# Side-chain changes in a minibinder against a Rhodococcus transport-associated OB domain protein

The binder covers a surface near the N terminus of its target, a transport-associated OB type 2 domain-containing protein from Rhodococcus. There a loop leads into a short, exposed strand, beside helices bearing valine, leucine and phenylalanine side chains.

Target sequence: MTRNAEDLRGIEQIGSPEDVVRAPTSAFVARFLSDATLVDGVAADGTFTSGSLTLEAEGSGPGTLAILPTDIDIVPGSAGDTGEVSGTVTSSLFGRDASDVLVHCDDVDFRCSTRGPRPEVGETVGLSVRRSFFYPH

Starting binder, 92 residues: EPEPELEKNPDVENISKFIEENYEFKKIGDNAFLFRDKYDKNIYFFLHFFKSKKGKPFVAIFRLSKEDGKKLTKEDALELAKKIREAAKKLE

Co-folded model of the target and the binder:
């Protein structure tokens, strides 16, 4: 370990406790402090694309999109035009405050925290993303 | 009333308990954690809680290489915390 902190050039974020959890400034912080879903892709003109996934996002160029579990909602699987994603529930765990649900779509496991009705494993559901964070590459 | 001790501040406890429950960690003094990323074993994080001039809690998150994380001594961590605190003064 170098003894000069200036050589460690690895500062990810400095902020209030709430800000680092709710407004991570890097994909690393989003993942390890907030259990964010991370997706690599390209942003352009208000849209983020990764394979067949299309999501609203700000920014431009290649990057990583982070979605916090509390910023994504599970909707009925027949919601039609969510403008978001549809996937299959692969994990559904009861919690006293909220349930932890994983929804698989296009090789991505979306992490969702829901206080609404808990879906069953194997059920097809839609996902509605209320906000996301785009980190350019 | 004065701000509670940093370790007992509810916002600080929210993060520290999350780390303690989810990661293999080493606590350094009262206000810092060294922990290994569970997704990329080549990465360590040093997380340091401190107070602003106004007494509000702040947290700095610092990424370390595997080599630096494995050999971080308590003295090294205290020096890192000092350098982080000095850098953070520009944000206050």
């Amino acid at each position: 370990m170098t003894r000069n902190a200036e050589d460690l050039r690895g500062i990810e974020q400095i902020g209030s406790p709430e800000d680092v959890v709710r407004a991570p400034t890097s994909a690393f912080v989003a993942r390890f402090l907030s259990d964010a879903t991370l997706v690599d892709g390209v942003a352009a003109d208000g849209t983020f694309t990764s394979g067949s996934l299309t999501l609203e996002a700000e920014g431009s160029g290649p990057g990583t999109l982070a979605i916090l579990p509390t910023d994504i909602d599970i909707v009925p699987g027949s919601a039609g035009d969510t403008g978001e994603v549809s996937g299959t529930v692969t994990s559904s765990l009861f919690g006293r405050d909220a349930s932890d649900v994983l929804v698989h779509c296009d090789d991505v496991d979306f992490r969702c925290s829901t206080r609404g009705p808990r879906p069953e494993v194997g059920e097809t559901v839609g996902l509605s993303v209320r906000r996301s964070f785009f980190y350019p590459h | 009333e004065p701000e509670p001790e940093l370790e007992k501040n509810p916002d600080v406890e929210n993060i520290s308990k999350f780390i303690e429950e989810n990661y293999e960690f080493k606590k350094i003094g009262d206000n810092a954690f060294l922990f290994r990323d569970k997704y990329d074993k080549n990465i360590y994080f040093f997380l340091h809680f401190f107070k602003s001039k106004k007494g509000k809690p702040f947290v700095a998150i610092f990424r370390l290489s595997k080599e630096d994380g494995k050999k971080l001594t308590k003295e090294d961590a205290l020096e890192l915390a000092k350098k982080i605190r000095e850098a953070a003064k520009k944000l206050e």

In the starting model, the binder's third strand pairs with the target backbone between Gly10 and Gly15, while several of its aromatic residues gather around target Phe28, Phe32 and Leu33. All structures and binding effects here are computed, not measured. Each round modifies the incumbent, the best design so far.

## 1. Phe45Ser + Phe50Ser + Pro57Tyr

The binder is modified through Phe45Ser + Phe50Ser + Pro57Tyr, and its predicted affinity falls sharply. In the incumbent, binder Phe45 rests against target Phe28 and Phe32, binder Phe50 against target Ile14, and binder Pro57 against target Pro17. The variant cannot be placed reliably on the target. Trading two second-strand rings for small polar groups probably removes hydrophobic cover, although the tyrosine may also contribute.

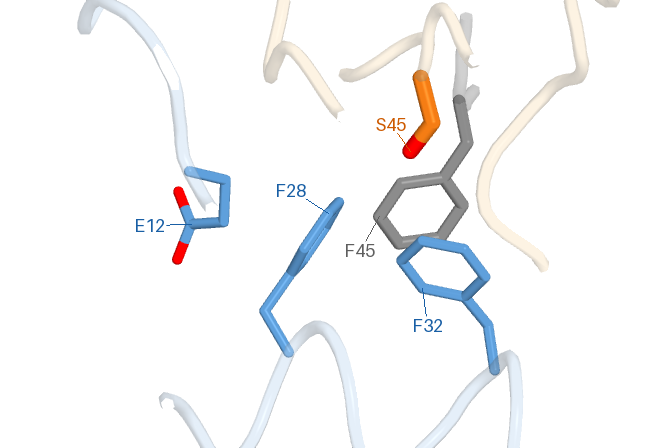
Phe45Ser near target Glu12, Phe28 and Phe32, with the old side chain gray, the new one orange and target residues blue. Only one of the repeated predictions is pictured each time, with dashes for its possible hydrogen bonds; the text goes by what most predictions agree on, which may be fewer bonds.

## 2. Asp11Tyr + Asp68Gly + Lys71Arg

Under Asp11Tyr + Asp68Gly + Lys71Arg, predicted binding is far worse. On the binder's second helix, Tyr11 reaches beyond target Pro17 to Glu18 and Val21. Binder position 68 gives up a faint contact with target Leu8, and position 71 stays out of the interface. The binder shifts, and its Tyr23 loses a hydrogen bond to the backbone of target Phe32. The bulkier residue may gain local contacts at the expense of overall fit.

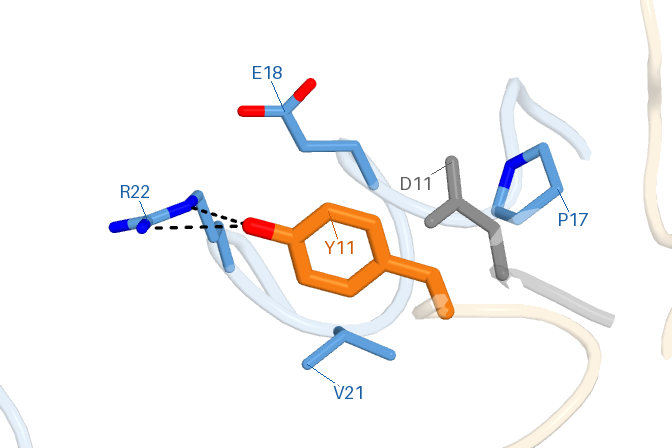
Asp11Tyr near target Pro17, Glu18, Val21 and Arg22, with the old binder superimposed on the new placement.

## 3. Phe18Ser + Tyr39Phe + Phe50Ile

Put simply, Phe18Ser + Tyr39Phe + Phe50Ile is predicted to make the binder stick much less tightly. The original rings lie against target Leu33, Arg31 and Ile14, respectively, whereas their replacements make glancing contacts at most. Binder Tyr23 again loses its hydrogen bond. New salt bridges to target Asp100 and Arg111 apparently cannot make up for the lost packing.

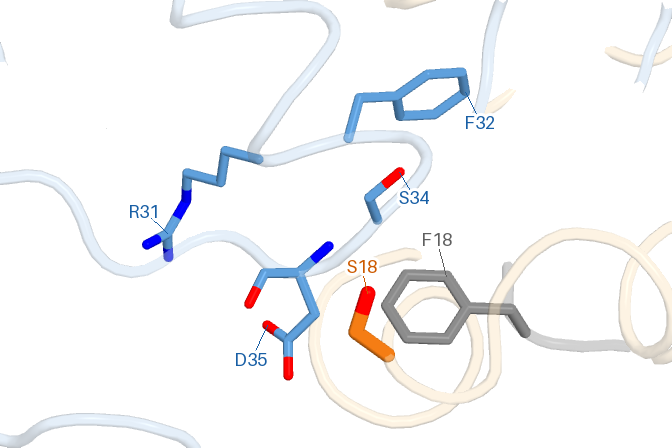
Phe18Ser near target Arg31, Phe32, Ser34 and Asp35, with the old binder superimposed on the new placement.

## 4. Pro57Gly + Ile61Glu + Asp76Asn

For the modelled complex, Pro57Gly + Ile61Glu + Asp76Asn is a strongly affinity-reducing change. No dependable bound arrangement emerges. Binder Ile61 normally sits among target Val20, Val29 and Phe32, where burying a charge would be costly. Glycine may also loosen the binder's third strand, and asparagine cannot reproduce the salt bridge from binder Asp76 to target Arg3.

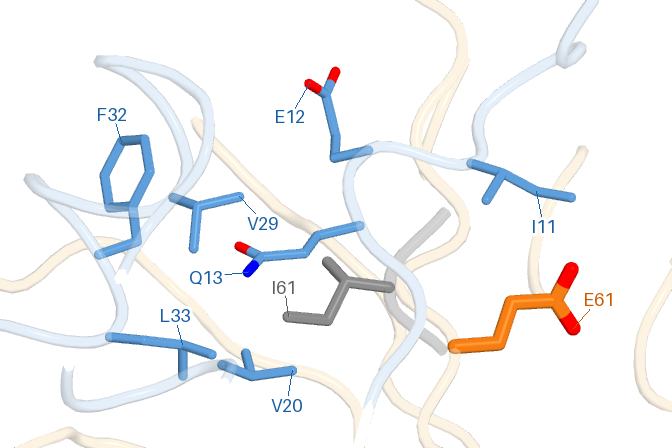
Ile61Glu with surrounding target residues, including Glu12, Val20, Val29 and Phe32.

## 5. Ile61Trp + Phe62Thr + Leu64Phe

The Ile61Trp + Phe62Thr + Leu64Phe variant shows far poorer predicted binding. All three changes lie on the binder's pairing strand, where Phe62 covers target Gly10 and Ile11, and Leu64 meets target Leu8. The variant's position on the target is uncertain. Tryptophan may be too large for the space isoleucine fills, while threonine offers less nonpolar surface than phenylalanine.

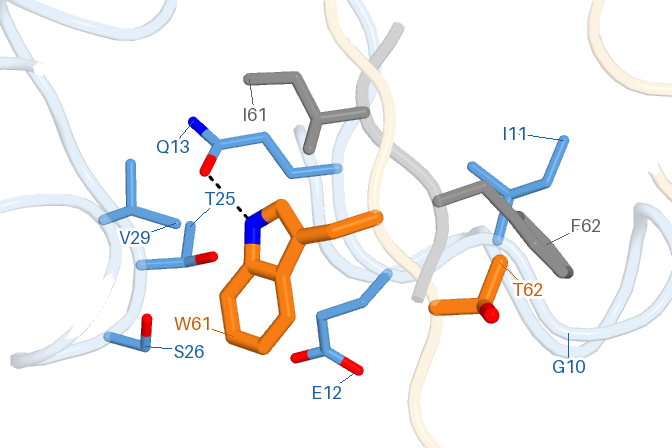
Ile61Trp and Phe62Thr with target residues including Gly10, Ile11, Glu12, Gln13 and Val29.

## 6. Pro57Val

The binder is altered through Pro57Val alone, and its predicted affinity holds about steady. At the start of the pairing strand, valine meets target Pro17 as proline did, suggesting that either compact nonpolar residue serves. Elsewhere, a contact with target Phe32 appears, and contacts with target Val20 and Leu8 lapse. The change is not kept.

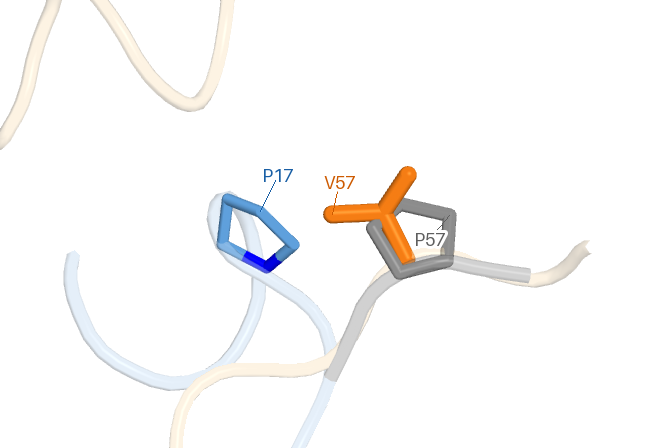
Pro57Val beside target Pro17.

## 7. Asn9Asp + Pro57Val + Leu80Met

Under Asn9Asp + Pro57Val + Leu80Met, computed binding is essentially unaffected. Binder position 9, in a loop, makes no lasting target contact in either form. Valine again meets target Pro17, and methionine on the binder's fourth helix takes over leucine's contact with target Leu8. Preserved nonpolar character probably explains the tolerance, and the incumbent stays.

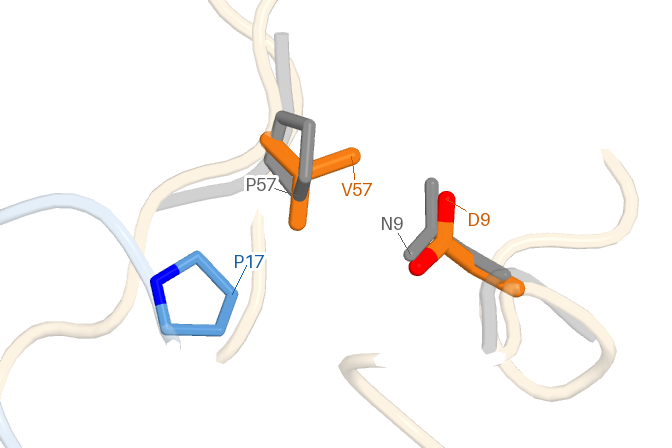
Pro57Val and Asn9Asp, shown with target Pro17.

## 8. Lys83Gln

In short, Lys83Gln is expected to leave the binder sticking about as before. The lysine, on the fourth helix, leans on target Ala5, whereas glutamine lies against target Arg3 and hydrogen-bonds to its backbone. Binder Leu80 meanwhile loses touch with target Leu8. A peripheral hydrogen bond competes with water and may add little. The starting design remains the incumbent.

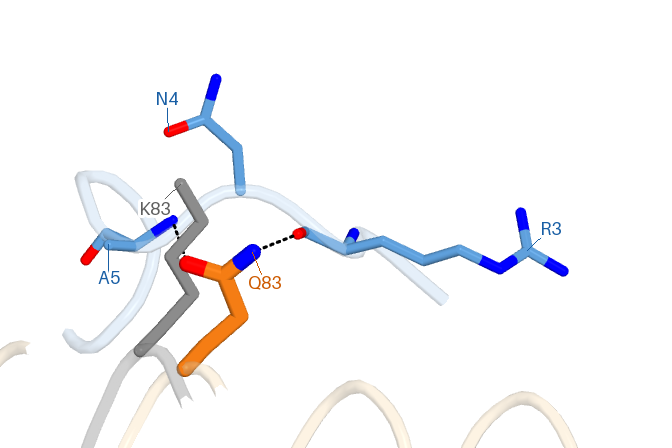
Lys83Gln near target Arg3, Asn4 and Ala5.

## 9. Asp11Asn + Phe58Gln + Phe62Leu

For the binder in complex with the target, Asp11Asn + Phe58Gln + Phe62Leu is predicted to reduce affinity. Binder Asn11 still meets target Pro17, but Gln58 only grazes target Gly15, and Leu62 retains target Ile11 while losing Gly10. Flat rings can lie close against backbone at glycines, which may explain the preference for phenylalanine. The hydrogen bond from binder Tyr23 also disappears.

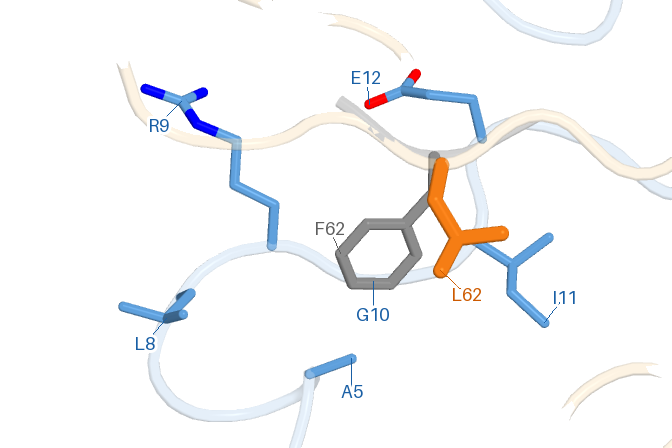
Phe62Leu with target residues including Leu8, Gly10 and Ile11.

## 10. Phe18His

The Phe18His variant shows better predicted binding. On the binder's second helix, histidine preserves the ring contact with target Leu33 and adds a hydrogen bond to the backbone of target Phe32, which a phenyl ring cannot form. Binder Ile15 also reaches target Leu33, although contacts with target Val20 and Gly10 are lost. Combining packing with a polar bond plausibly accounts for the gain, and this variant becomes the incumbent.

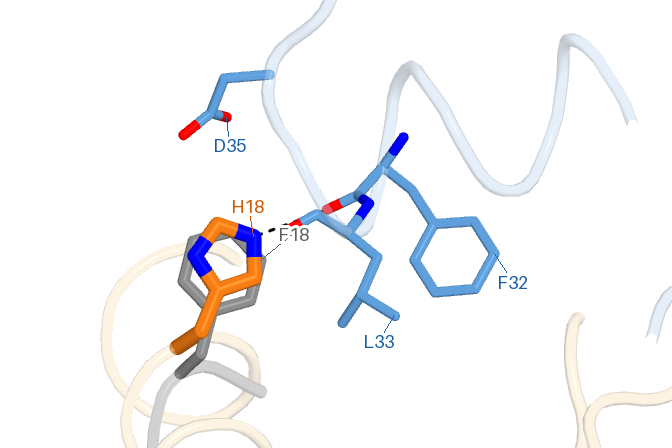
Phe18His beside target Phe32, Leu33 and Asp35.

## 11. Phe35Trp + Leu80Glu + Lys83Met

It is through Phe35Trp + Leu80Glu + Lys83Met that the new incumbent is modified, and its predicted affinity falls. Tryptophan on the first strand touches target Phe28 as well as Phe32, but binder Tyr39 and Ile43 lose their contacts, perhaps through crowding. Glutamate gives up leucine's contact with target Leu8. Methionine only brushes that residue and lacks the hydrogen bond that this incumbent's Lys83 makes to the backbone of target Asn4.

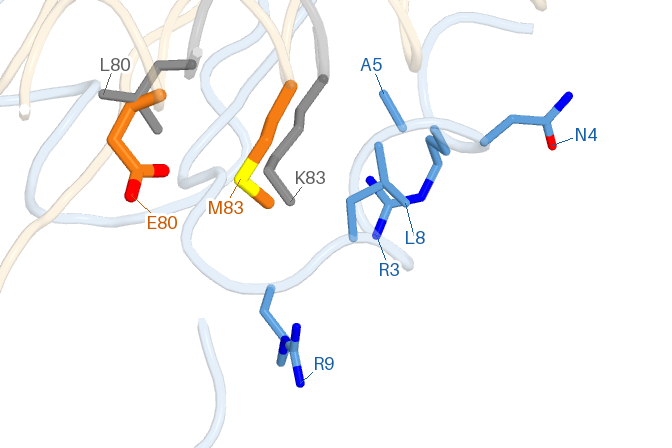
Lys83Met and Leu80Glu near target Arg3, Asn4, Ala5, Leu8 and Arg9.

## 12. Phe35Glu + Ala60Leu + Asp68Ser

Under Phe35Glu + Ala60Leu + Asp68Ser, modelled binding is much worse. Binder position 35 no longer meets target Phe32, and position 68 parts from target Arg3. Leucine reaches target Ile11 in addition to Ile14, but the binder moves and its Tyr23 hydrogen bond breaks. Either the lost ring or added bulk on the pairing strand could drive the displacement.

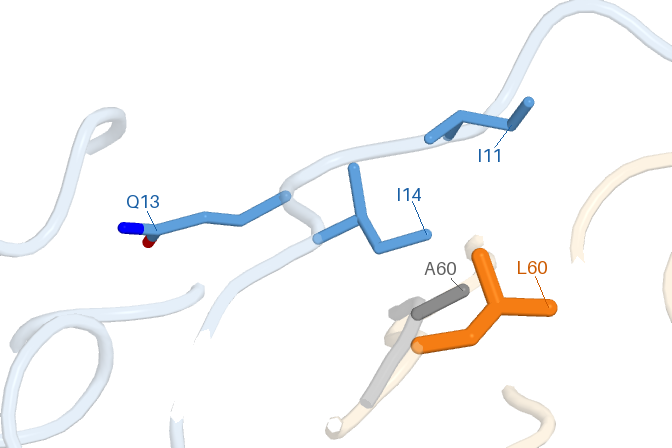
Ala60Leu beside target Ile11, Gln13 and Ile14.

## 13. His18Tyr + Phe58Tyr + Lys83Gln

Put simply, His18Tyr + Phe58Tyr + Lys83Gln is predicted to leave the binder sticking about as tightly as before. Binder Tyr18 stays against target Leu33 and hydrogen-bonds to target Asp35 instead of the Phe32 backbone. Binder Tyr58 still covers target Gly15 and Ser16, while Gln83 loses the bond to target Asn4. The result is consistent with position 18 favoring a ring that can hydrogen-bond. The incumbent is retained.

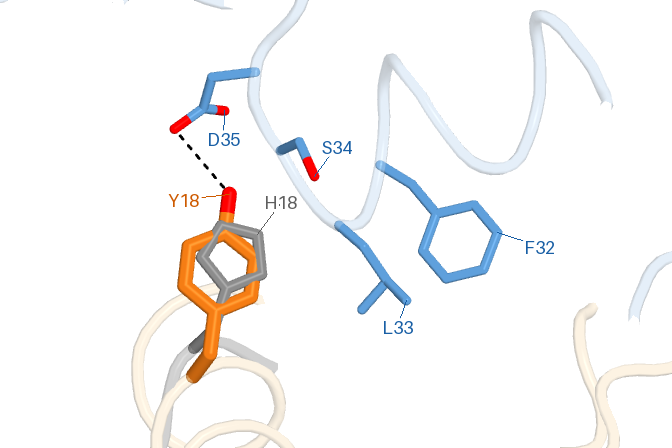
His18Tyr near target Phe32, Leu33, Ser34 and Asp35.

## 14. Phe35Trp + Phe58His + Arg63Tyr

For the computed complex, Phe35Trp + Phe58His + Arg63Tyr greatly reduces affinity. Binder Arg63 forms a salt bridge with target Glu12, lies against Phe28 and pairs with the Gly10 backbone; tyrosine exchanges all this for contact with target Arg9. Binder Trp35 meets target Phe28 instead of Phe32, and binder Tyr39 and Ile43 again lose contacts. Histidine preserves the contacts of position 58, making the other two changes likelier causes.

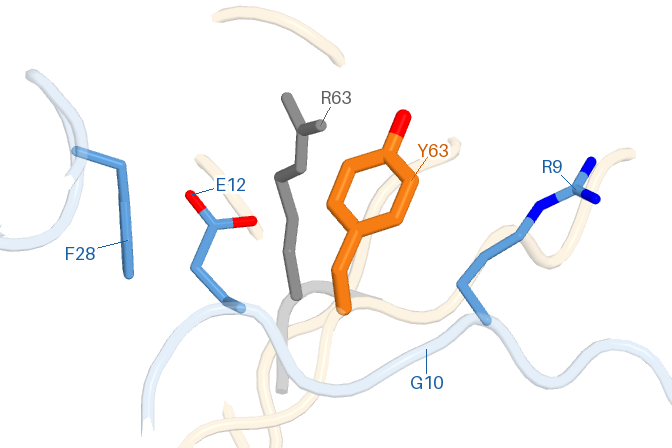
Arg63Tyr near target Arg9, Gly10, Glu12 and Phe28.

## 15. Tyr23Asn + Tyr39Leu + Ile61Thr

The Tyr23Asn + Tyr39Leu + Ile61Thr variant shows much poorer predicted binding. In the binder's loops, Asn23 loses both the packing and the hydrogen bond at target Phe32, while Leu39 still meets target Arg31. Binder Thr61 maintains strand pairing and adds a hydrogen bond to the backbone of target Gln13, but leaves target Val29 and Phe32 for Phe28. Strand pairing appears insufficient without the adjoining hydrophobic fit.

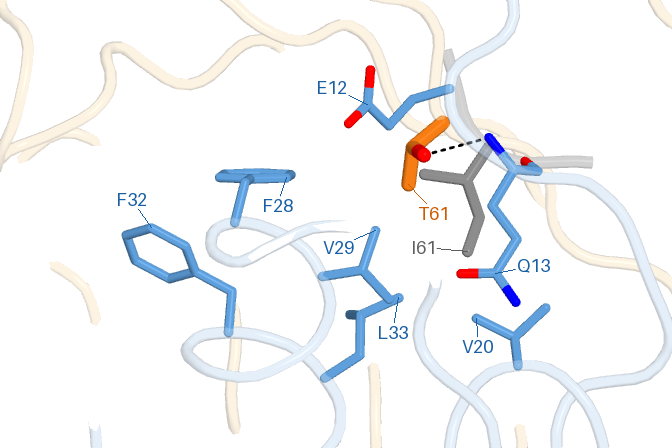
Ile61Thr with target residues including Gln13, Phe28, Val29 and Phe32.

## 16. Pro57Val + Lys83Gln + Ile84Ser

The binder is modified through Pro57Val + Lys83Gln + Ile84Ser, and its predicted affinity rises. Valine keeps the contact with target Pro17. Binder Gln83 leaves target Asn4 and Leu8, and both it and Ser84 only skim target Ile11. Binder Leu47, Phe58 and Ile61 gain contacts with target Phe32, Ile14 and Val20, respectively, while binder Arg63 loses its backbone bond to target Gly10.

Ile84Ser is the only previously untried change, but it is not tested alone and cannot take the credit. The direct contacts do not explain the gain, which may reflect subtle repacking. All three changes are carried forward.

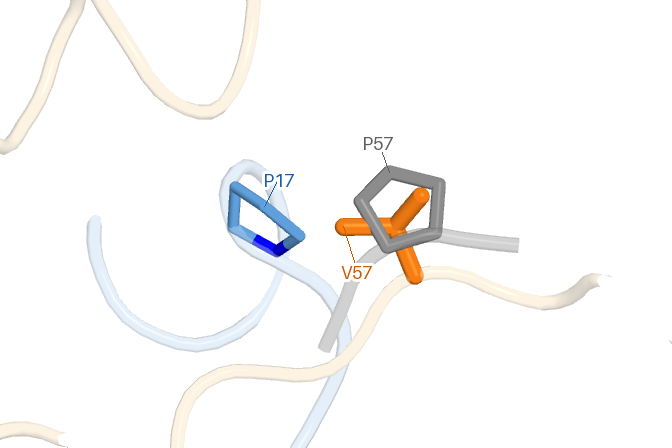
Pro57Val against target Pro17.

## The resulting design and what the target favors

The best design carries Phe18His + Pro57Val + Lys83Gln + Ile84Ser. Its interface is modelled with confidence, and its predicted binding is far better than that of the start.

Final sequence: EPEPELEKNPDVENISKHIEENYEFKKIGDNAFLFRDKYDKNIYFFLHFFKSKKGKVFVAIFRLSKEDGKKLTKEDALELAKQSREAAKKLE

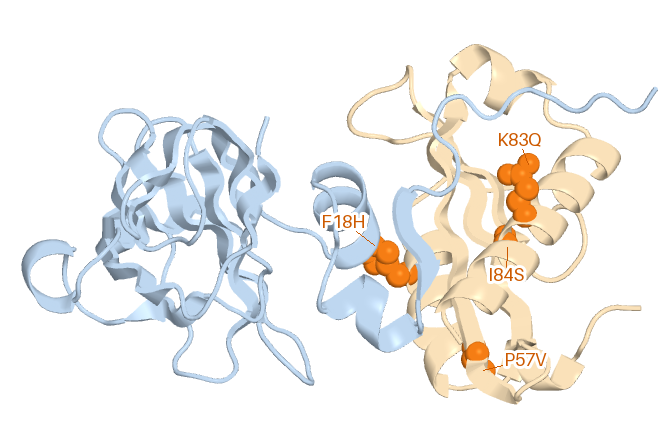
The whole final complex, with the target pale blue, the binder pale orange and side chains that differ from the start as orange spheres.

The predictions favor a binder strand that pairs with target Glu12, Gln13 and Gly15 through the backbone of Val59 and Ile61. Along this strand they favor a compact nonpolar residue at 57, aromatic rings at 58 and 62, a small residue at 60, isoleucine at 61, and arginine at 63 opposite target Glu12.

Around target Phe32, they favor hydrophobic cover from binder Tyr23, Phe35 and Phe45; every variant seen to lose the Tyr23 hydrogen bond fares worse. The clearest single-change evidence is at binder position 18, where histidine supplies both a ring against target Leu33 and a hydrogen bond to the backbone. Binder position 83 accepts lysine or glutamine, and position 80 leucine or methionine.

The predictions argue against replacing the binder's interface rings with small or charged residues, placing polar or oversized side chains at 61, and enlarging position 35 to tryptophan. These cautions come from combined changes, so the share of each position remains an inference.